# Substitutions in a minibinder against a bacterial DUF1330 protein

The target was a bacterial DUF1330 domain-containing protein.

Target sequence: MTAIVVARIRVTDADKYESYKPLSKQAIEEFGGRYLVRGAAPTTLEGKSDDVRYVVVEFASVEAATKFYDSPGYLRARQAREGASETVIDVVEGV

Starting minibinder sequence: MSDKEIWKVIKKEALKIAKKLDKKFRKKVKKELKKRPEDADDPISMLFIFYMDVDGKYFEVFIVQMFDDGKYKVVVYMKQVKR

Predicted complex (target, then binder):
């Protein structure tokens, strides 16, 4: 079953966050991830939206997504964004 | 309800919403294709998130409309969440 990694991001230090972007892209691609959404806000149909950006990456399985997240490459990326964003990351399995 | 039955209900609703948003997305694609560098390889996408109760459970539902490799696609994911 496919899975997505969903990141909800509020960038708090834009200059520092720029170092994260290429490192995360490299790590995602290494594990076969495919971007579905790259830094977009959701379309709001009701209520007021936050200044939160979404990154959605599809992987072949929850296992692939987990291996990506735990990888040395992504660890380097996480270190690069330390203190630069308020980030929540989930894995969501397809049916 | 089984997980498969819940998924069918949610997917059906998500696809109805995607259909209603299709004109808006196609307009976005047109605009972006006029402005994109020739070598851009990212999909053009639009994300919609909604919430839905099914069988006493609460779900966050992701609809991603994409234009990628010259094709339009819709992908739906869901996650059970707390109310």
């Amino acid at each position: 079953m496919t899975a997505i990694v969903v990141a909800r991001i509020r960038v708090t230090d834009a200059d520092k966050y720029e170092s994260y972007k290429p490192l995360s892209k490299q790590a995602i691609e290494e594990f076969g991830g495919r971007y579905l959404v790259r830094g977009a806000a959701p379309t709001t149909l009701e209520g007021k939206s936050d200044d939160v950006r979404y990154v959605v990456v599809e992987f072949a399985s929850v296992e692939a997504a987990t291996k990506f997240y735990d990888s040395p490459g992504y660890l380097r990326a996480r270190q690069a964004r330390e203190g630069a964003s308020e980030t929540v990351i989930d894995v969501v399995e397809g049916v | 309800m089984s997980d498969k039955e819940i998924w069918k209900v949610i997917k059906k609703e998500a696809l109805k919403i995607a259909k209603k948003l299709d004109k808006k997305f196609r307009k976005k694609v047109k605009k972006e294709l006029k402005k994109r560098p020739e070598d851009a390889d990212d999909p053009i996408s639009m994300l919609f998130i909604f919430y839905m109760d099914v069988d006493g459970k609460y779900f966050e539902v992701f609809i991603v409309q994409m234009f990628d490799d010259g094709k339009y696609k819709v992908v739906v994911y869901m996650k059970q969440v707390k109310r």

All structures and effects described here came from comparing computed models of the complex, and none was measured.

## W7->N + K11->L

Both substitutions lay in the binder's first helix, where W7 rested against target V95 and K11 had no consistent partner. Predicted affinity was essentially unaltered, so the starting design remained the parent sequence, on which the next design was built.

N7 still touched target V95, while L11 found no regular contact. The large tryptophan ring was apparently dispensable here.

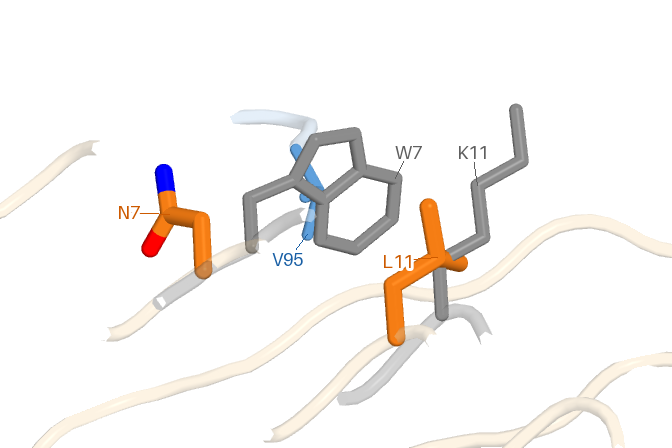
W7->N + K11->L near target V95, with old side chains in gray, new ones in orange and target residues in blue. Dashes in these pictures mark polar contacts in a single prediction; the discussion ignores those that don't recur across predictions.

## W7->K + V75->K

Binder W7 lay against target V95, while V75, in the third strand, only grazed target L36 and E58. With both changed to lysine, affinity was predicted to increase greatly, and this design became the parent sequence.

K7 kept the contact with target V95 and added a salt bridge to E93. Binder K75 paired with target E58, despite the nearby positive charge of target R34. Matching these acidic residues probably explained the gain, although neither lysine was tested alone.

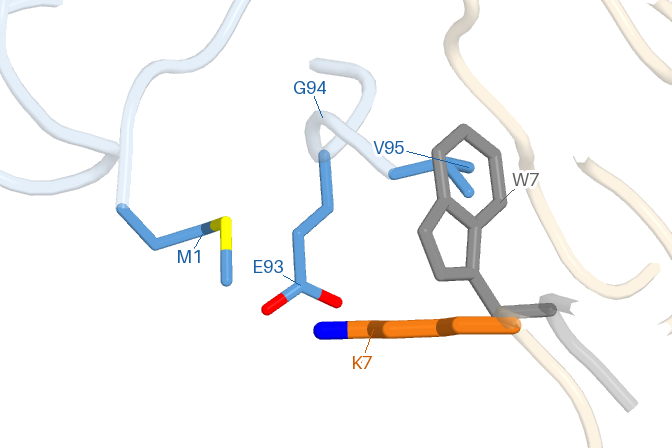
W7->K with target E93, G94 and V95.

## L47->D

L47, in the binder's first strand, nestled against target P42 and Y54 and shared a backbone hydrogen bond with T43. Once it became aspartate, the modelled interaction was severely undermined, and the substitution was dropped.

The binder could no longer be placed reliably on the target. A likely cause was the cost of stripping water from a charged group at a site suited to leucine.

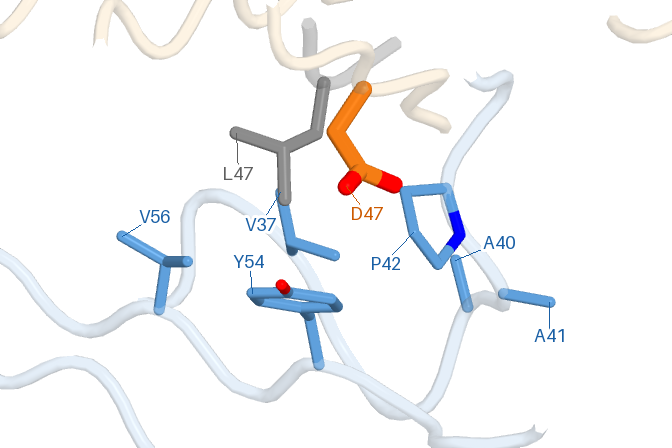
L47->D with target V37, P42, Y54 and V56.

## K24->I + K79->V

In the binder's first helix, K24 touched target T43; in its third strand, K79 formed a salt bridge with target D90 and leaned on V92. Relative to the parent sequence, the pair made the predicted interaction much weaker and was not kept.

I24 had no lasting contact, V79 retained only target V92, and binder I49 lost touch with target P42. The missing salt bridge was a plausible cause, but the substitution at 24 could also have contributed.

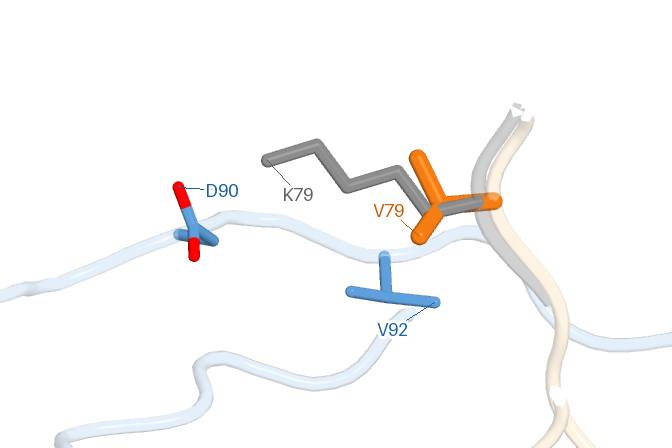
K79->V beside target D90 and V92.

## K11->I + E60->Y

In the parent sequence, binder K11 touched target V95, and E60, in the second strand, formed a salt bridge with target R8. Predicted affinity for this design was badly compromised, and the parent sequence stood.

I11 still reached target V95, whereas Y60 exchanged the salt bridge for a hydrogen bond to target Y54. That neutral bond may have been a poor replacement for a charge pair, though this design could not separate the two substitutions.

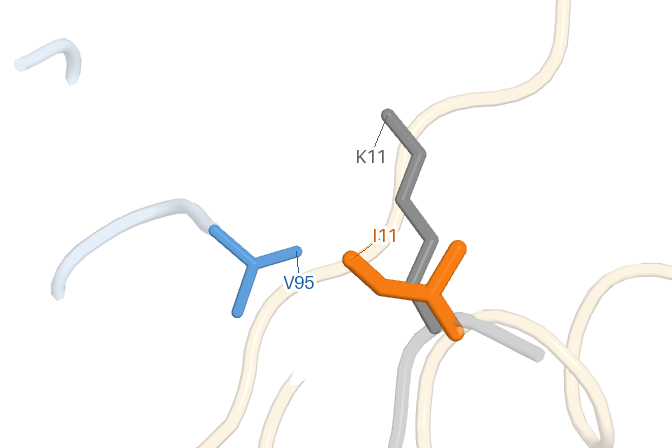
K11->I beside target V95.

## F62->L + K75->Y

F62, in the binder's second strand, covered target V6 and V92, while binder K75 paired with target E58. With these substitutions, affinity was expected to decrease sharply, so neither was carried forward.

L62 reached only target V6, and Y75 hydrogen-bonded to target R34 instead of engaging E58. The backbone hydrogen bond between binder M78 and target E93 also disappeared. Reduced hydrophobic coverage and the lost salt bridge could both have mattered.

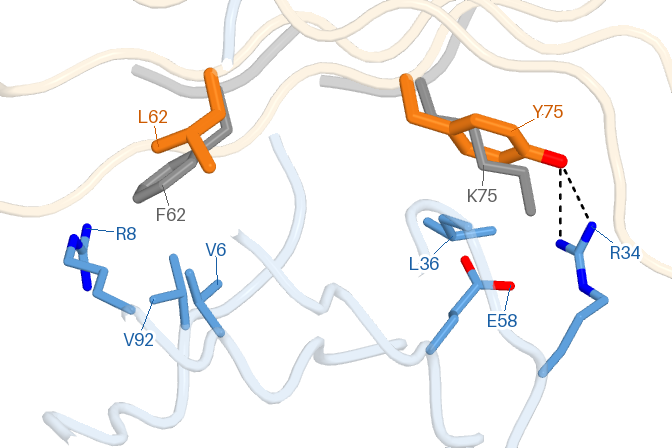
F62->L + K75->Y with target V6, R34, E58 and V92.

## E60->Y

This design changed only binder E60, the salt-bridge partner of target R8. Once the substitution was made, the predicted interaction was undermined, and the parent sequence was retained.

Y60 merely brushed target R8, supporting the idea that the site needed a negative charge. The loss was smaller than with K11->I included, so isoleucine may have carried a cost of its own, which its contacts did not explain.

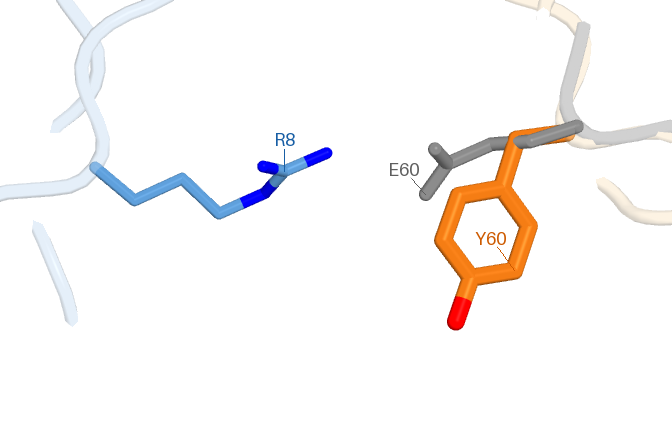
E60->Y beside target R8.

## P43->D + S45->I

Binder P43, in a loop, skimmed target R34, Y35 and L36, and S45, in the first strand, hydrogen-bonded to the backbone of target L36. Against the parent sequence, the pair gave a far weaker computed interaction and was discarded.

D43 gained a salt bridge to target R34, but binder D42 lost its own to target R38. I45 touched target L36 without the hydrogen bond. Removing the serine hydroxyl may have left a backbone group unsatisfied, and removing proline may have loosened the loop.

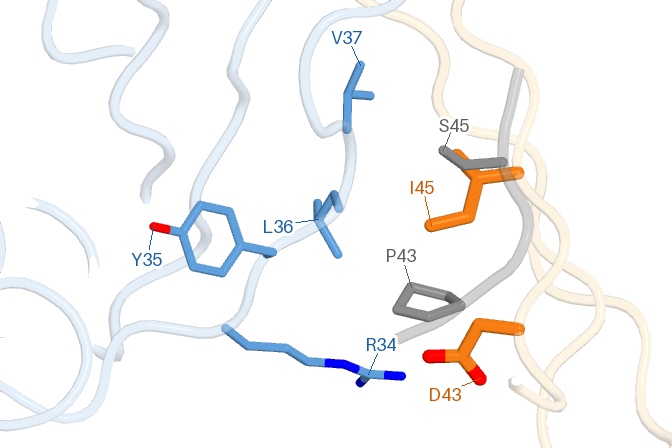
P43->D + S45->I with target R34, Y35, L36 and V37.

## E60->A + K79->L

Binder E60 and K79 formed salt bridges with target R8 and D90, respectively. Modelled affinity for the double substitution was heavily compromised, and both original residues stayed.

A60 made no regular contact, while L79 lay against target D90 and V92 with no charge to offer. As in the earlier designs at these positions, the loss of charge pairing seemed the likeliest explanation.

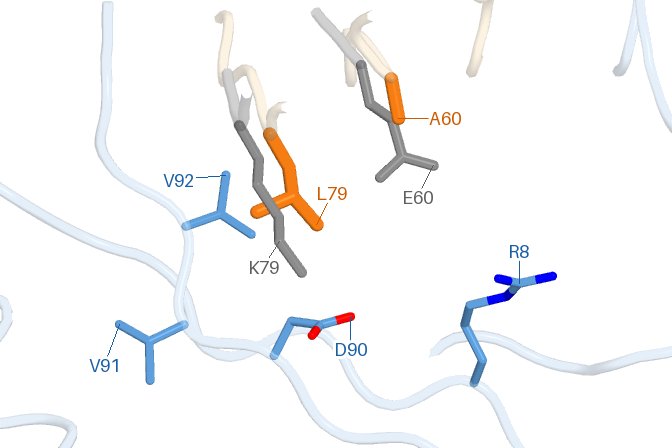
E60->A + K79->L with target R8, D90 and V92.

## D42->Q + Y77->L

Binder loop residue D42 paired with target R38. Y77, in the binder's third strand, touched target I4, L36, E93 and G94 and hydrogen-bonded to E58. With both replaced, affinity was predicted to stay about level, and the parent sequence was unchanged.

Q42 settled against target Y35, and L77 against target I4 and V92. Binder L47 and V64 gained contacts while F62 and K75 lost some. The original polar interactions thus seemed either dispensable or offset by the rearranged packing.

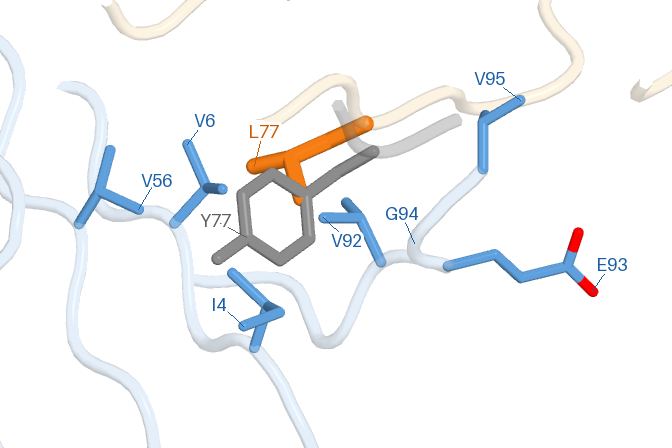
Y77->L with target I4, V56, V92, E93 and G94.

## D42->Y + F62->E

Binder D42 formed the salt bridge to target R38, and F62 sat over target V6 and V92. Once these substitutions were made, the predicted interaction was greatly undermined, and the design was set aside.

No trustworthy arrangement of the complex emerged. Placing a glutamate against two valines was the more suspect change on chemical grounds, since nonpolar side chains cannot replace the water around a carboxylate.

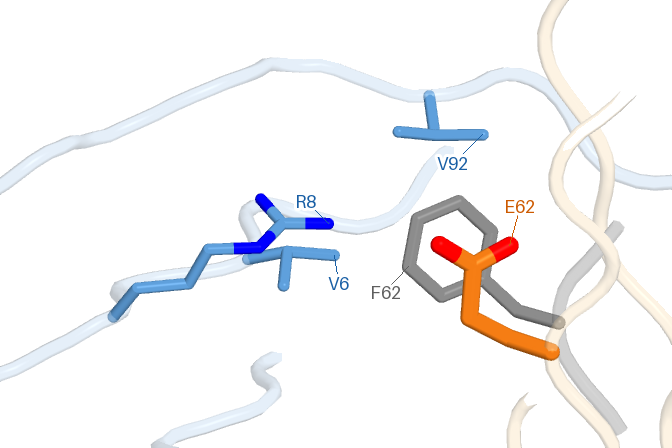
F62->E with target V6, R8 and V92.

## D42->Y

Here binder D42, the partner of target R38, was replaced alone. Relative to the parent sequence, the modelled interaction was neither clearly stronger nor weaker, and tyrosine was not adopted.

Y42 lay against target R38, and neighbouring binder D41 picked up a salt bridge to target K25, perhaps compensating. This tolerance pointed to F62->E as the main problem in the previous design.

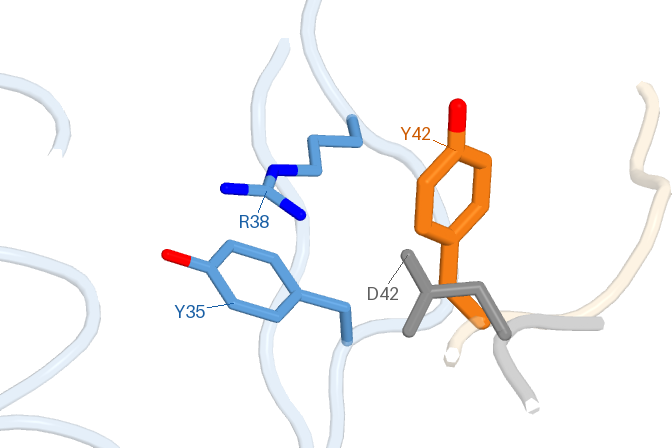
D42->Y beside target Y35 and R38.

## L47->K

This substitution put a positive charge at binder L47, which rested on target P42 and Y54 and bonded to the backbone of T43. Predicted affinity was severely compromised, so leucine stayed.

As with aspartate, the binder's placement was too uncertain to read contacts from. Failure with either charge suggested that the position needed a hydrophobic side chain.

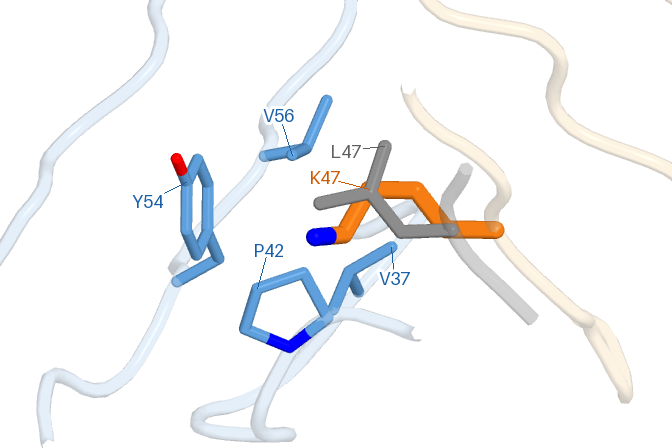
L47->K with target V37, P42, Y54 and V56.

## D41->E + Y77->M

Binder loop residue D41 had no regular partner, whereas Y77 contacted target I4, L36, E93 and G94 and hydrogen-bonded to E58. With this pair, affinity was expected to increase, and the design became the new parent sequence.

M77 fitted against target I4, V56 and V92, and the backbone of binder L47 gained a hydrogen bond to target T43. Binder E41 only approached the like-charged target E29. Flexible methionine may have suited the hydrophobic patch, reaching target V56 as tyrosine and leucine had not, but its effect was not isolated.

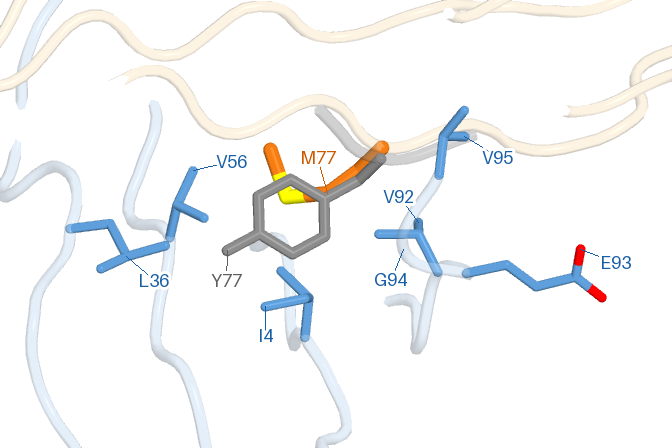
Y77->M with target I4, L36, V56 and V92.

## I49->L

I49, in the binder's first strand, shared target P42 and Y54 with binder L47. Once it became leucine, the computed interaction was preserved at about the same strength, and the parent sequence was kept.

L49 touched the same target residues. The site apparently accepted either branching pattern in a hydrophobic side chain of this size.

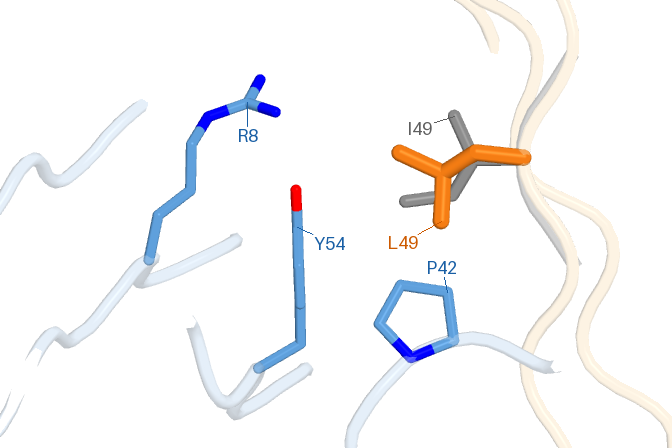
I49->L with target R8, P42 and Y54.

## K24->M + K79->A

Binder K24 touched target T43, while K79 paired with target D90 and lay along V92, close to R8. Compared with the parent sequence, this design had a far weaker predicted interaction and was rejected.

M24 only grazed target T43, and A79 had no consistent contact. Hydrogen bonds from the backbones of binder L47 and V76, to target T43 and V95 respectively, were also lost. Every design lacking K79 had fared badly, which implicated its salt bridge, although each carried a second substitution.

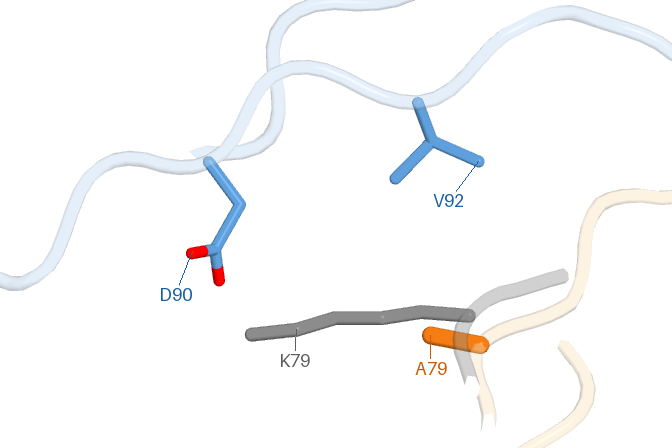
K79->A beside target D90 and V92.

## K11->L + L21->F

In the binder's first helix, K11 contacted target V95 and L21 scarcely reached target L45. Predicted affinity for the pair was largely unaltered, and neither substitution was retained.

L11 kept the contact with target V95, and binder F21 and I17 both met target L45. However, binder K24 lost its contact with target T43, and binder L47 lost a hydrogen bond to it, so gains and losses may have cancelled.

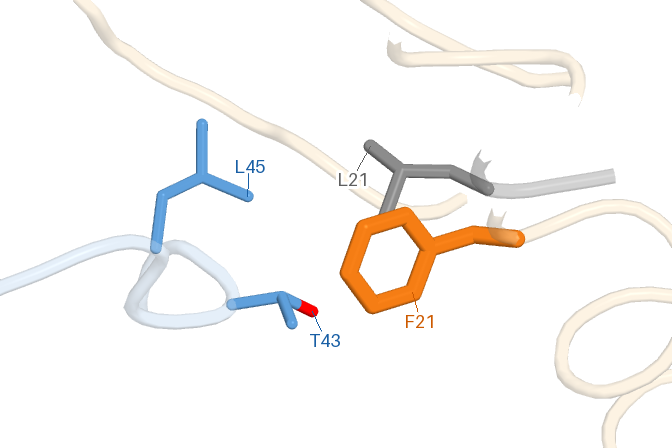
L21->F beside target T43 and L45.

## D3->R

D3, near the start of the binder's first helix, had no persistent contact with the target. With arginine there, affinity was predicted to increase, and this design took over as the parent sequence.

R3 formed a salt bridge with target E93, and binder K7 gained a hydrogen bond to the backbone of target G94. Exchanging a short acidic side chain for a long basic one probably supplied both the reach and the charge to engage that glutamate.

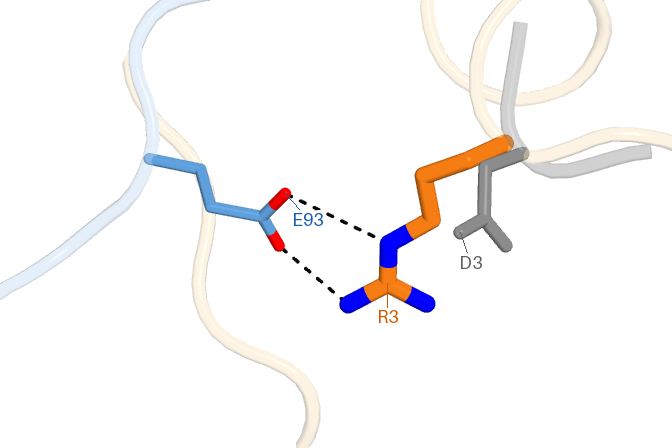
D3->R beside target E93.

## K11->M

Binder K11 rested against target V95. Once it was changed to methionine, the modelled interaction was roughly preserved, and the parent sequence stayed in place.

M11 made the same contact. Lysine had probably been using the hydrocarbon part of its side chain there, with little contribution from its charge.

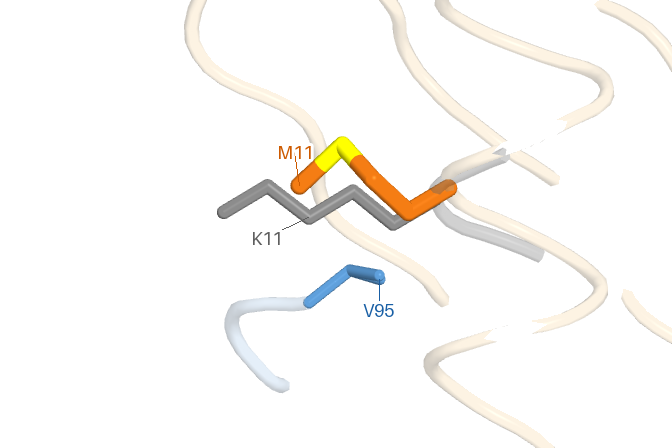
K11->M beside target V95.

## The design with D3->R + W7->K + D41->E + V75->K + Y77->M

The highest-ranked design carried these five substitutions and was predicted to bind far better than the starting sequence.

Final sequence: MSRKEIKKVIKKEALKIAKKLDKKFRKKVKKELKKRPEDAEDPISMLFIFYMDVDGKYFEVFIVQMFDDGKYKVKVMMKQVKR

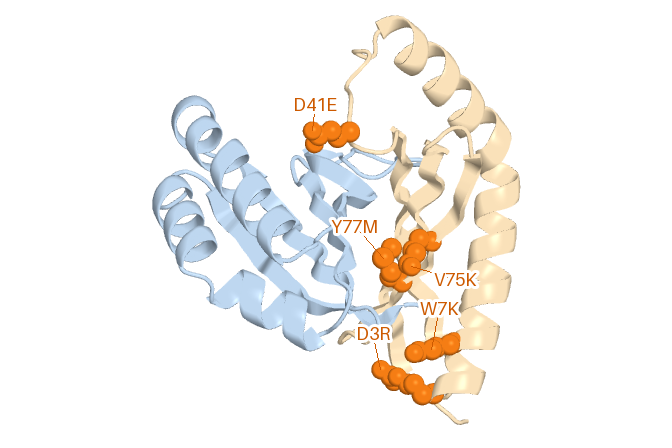
The whole final complex, with the target in pale blue, the binder in pale orange and side chains that differ from the start as orange spheres.

## What this target wants from a binder

The predictions favored a hydrophobic centre on the binder's strands. This meant leucine at 47 and isoleucine or leucine at 49 against target P42 and Y54, phenylalanine at 62 over target V6, and probably methionine at 77 against target I4, V56 and V92. Backbone hydrogen bonds joined binder L47, V76 and M78 to target T43, V95 and E93, respectively.

Around that centre, they favored complementary charges: binder R3 and K7 for target E93, binder K75 for target E58, binder K79 for target D90, and binder E60 for target R8. Of these, only positions 3 and 60 were tested alone. Support for keeping binder K24, P43 and S45 likewise came from paired substitutions, while binder positions 11, 21 and 42 tolerated some variation.

The changes to avoid, by these predictions, were a charge at binder position 47 or an acidic residue at 62, and uncharged replacements at 60, 75 or 79. A new hydrogen bond or a retained nonpolar contact did not rescue any design that gave up one of those salt bridges.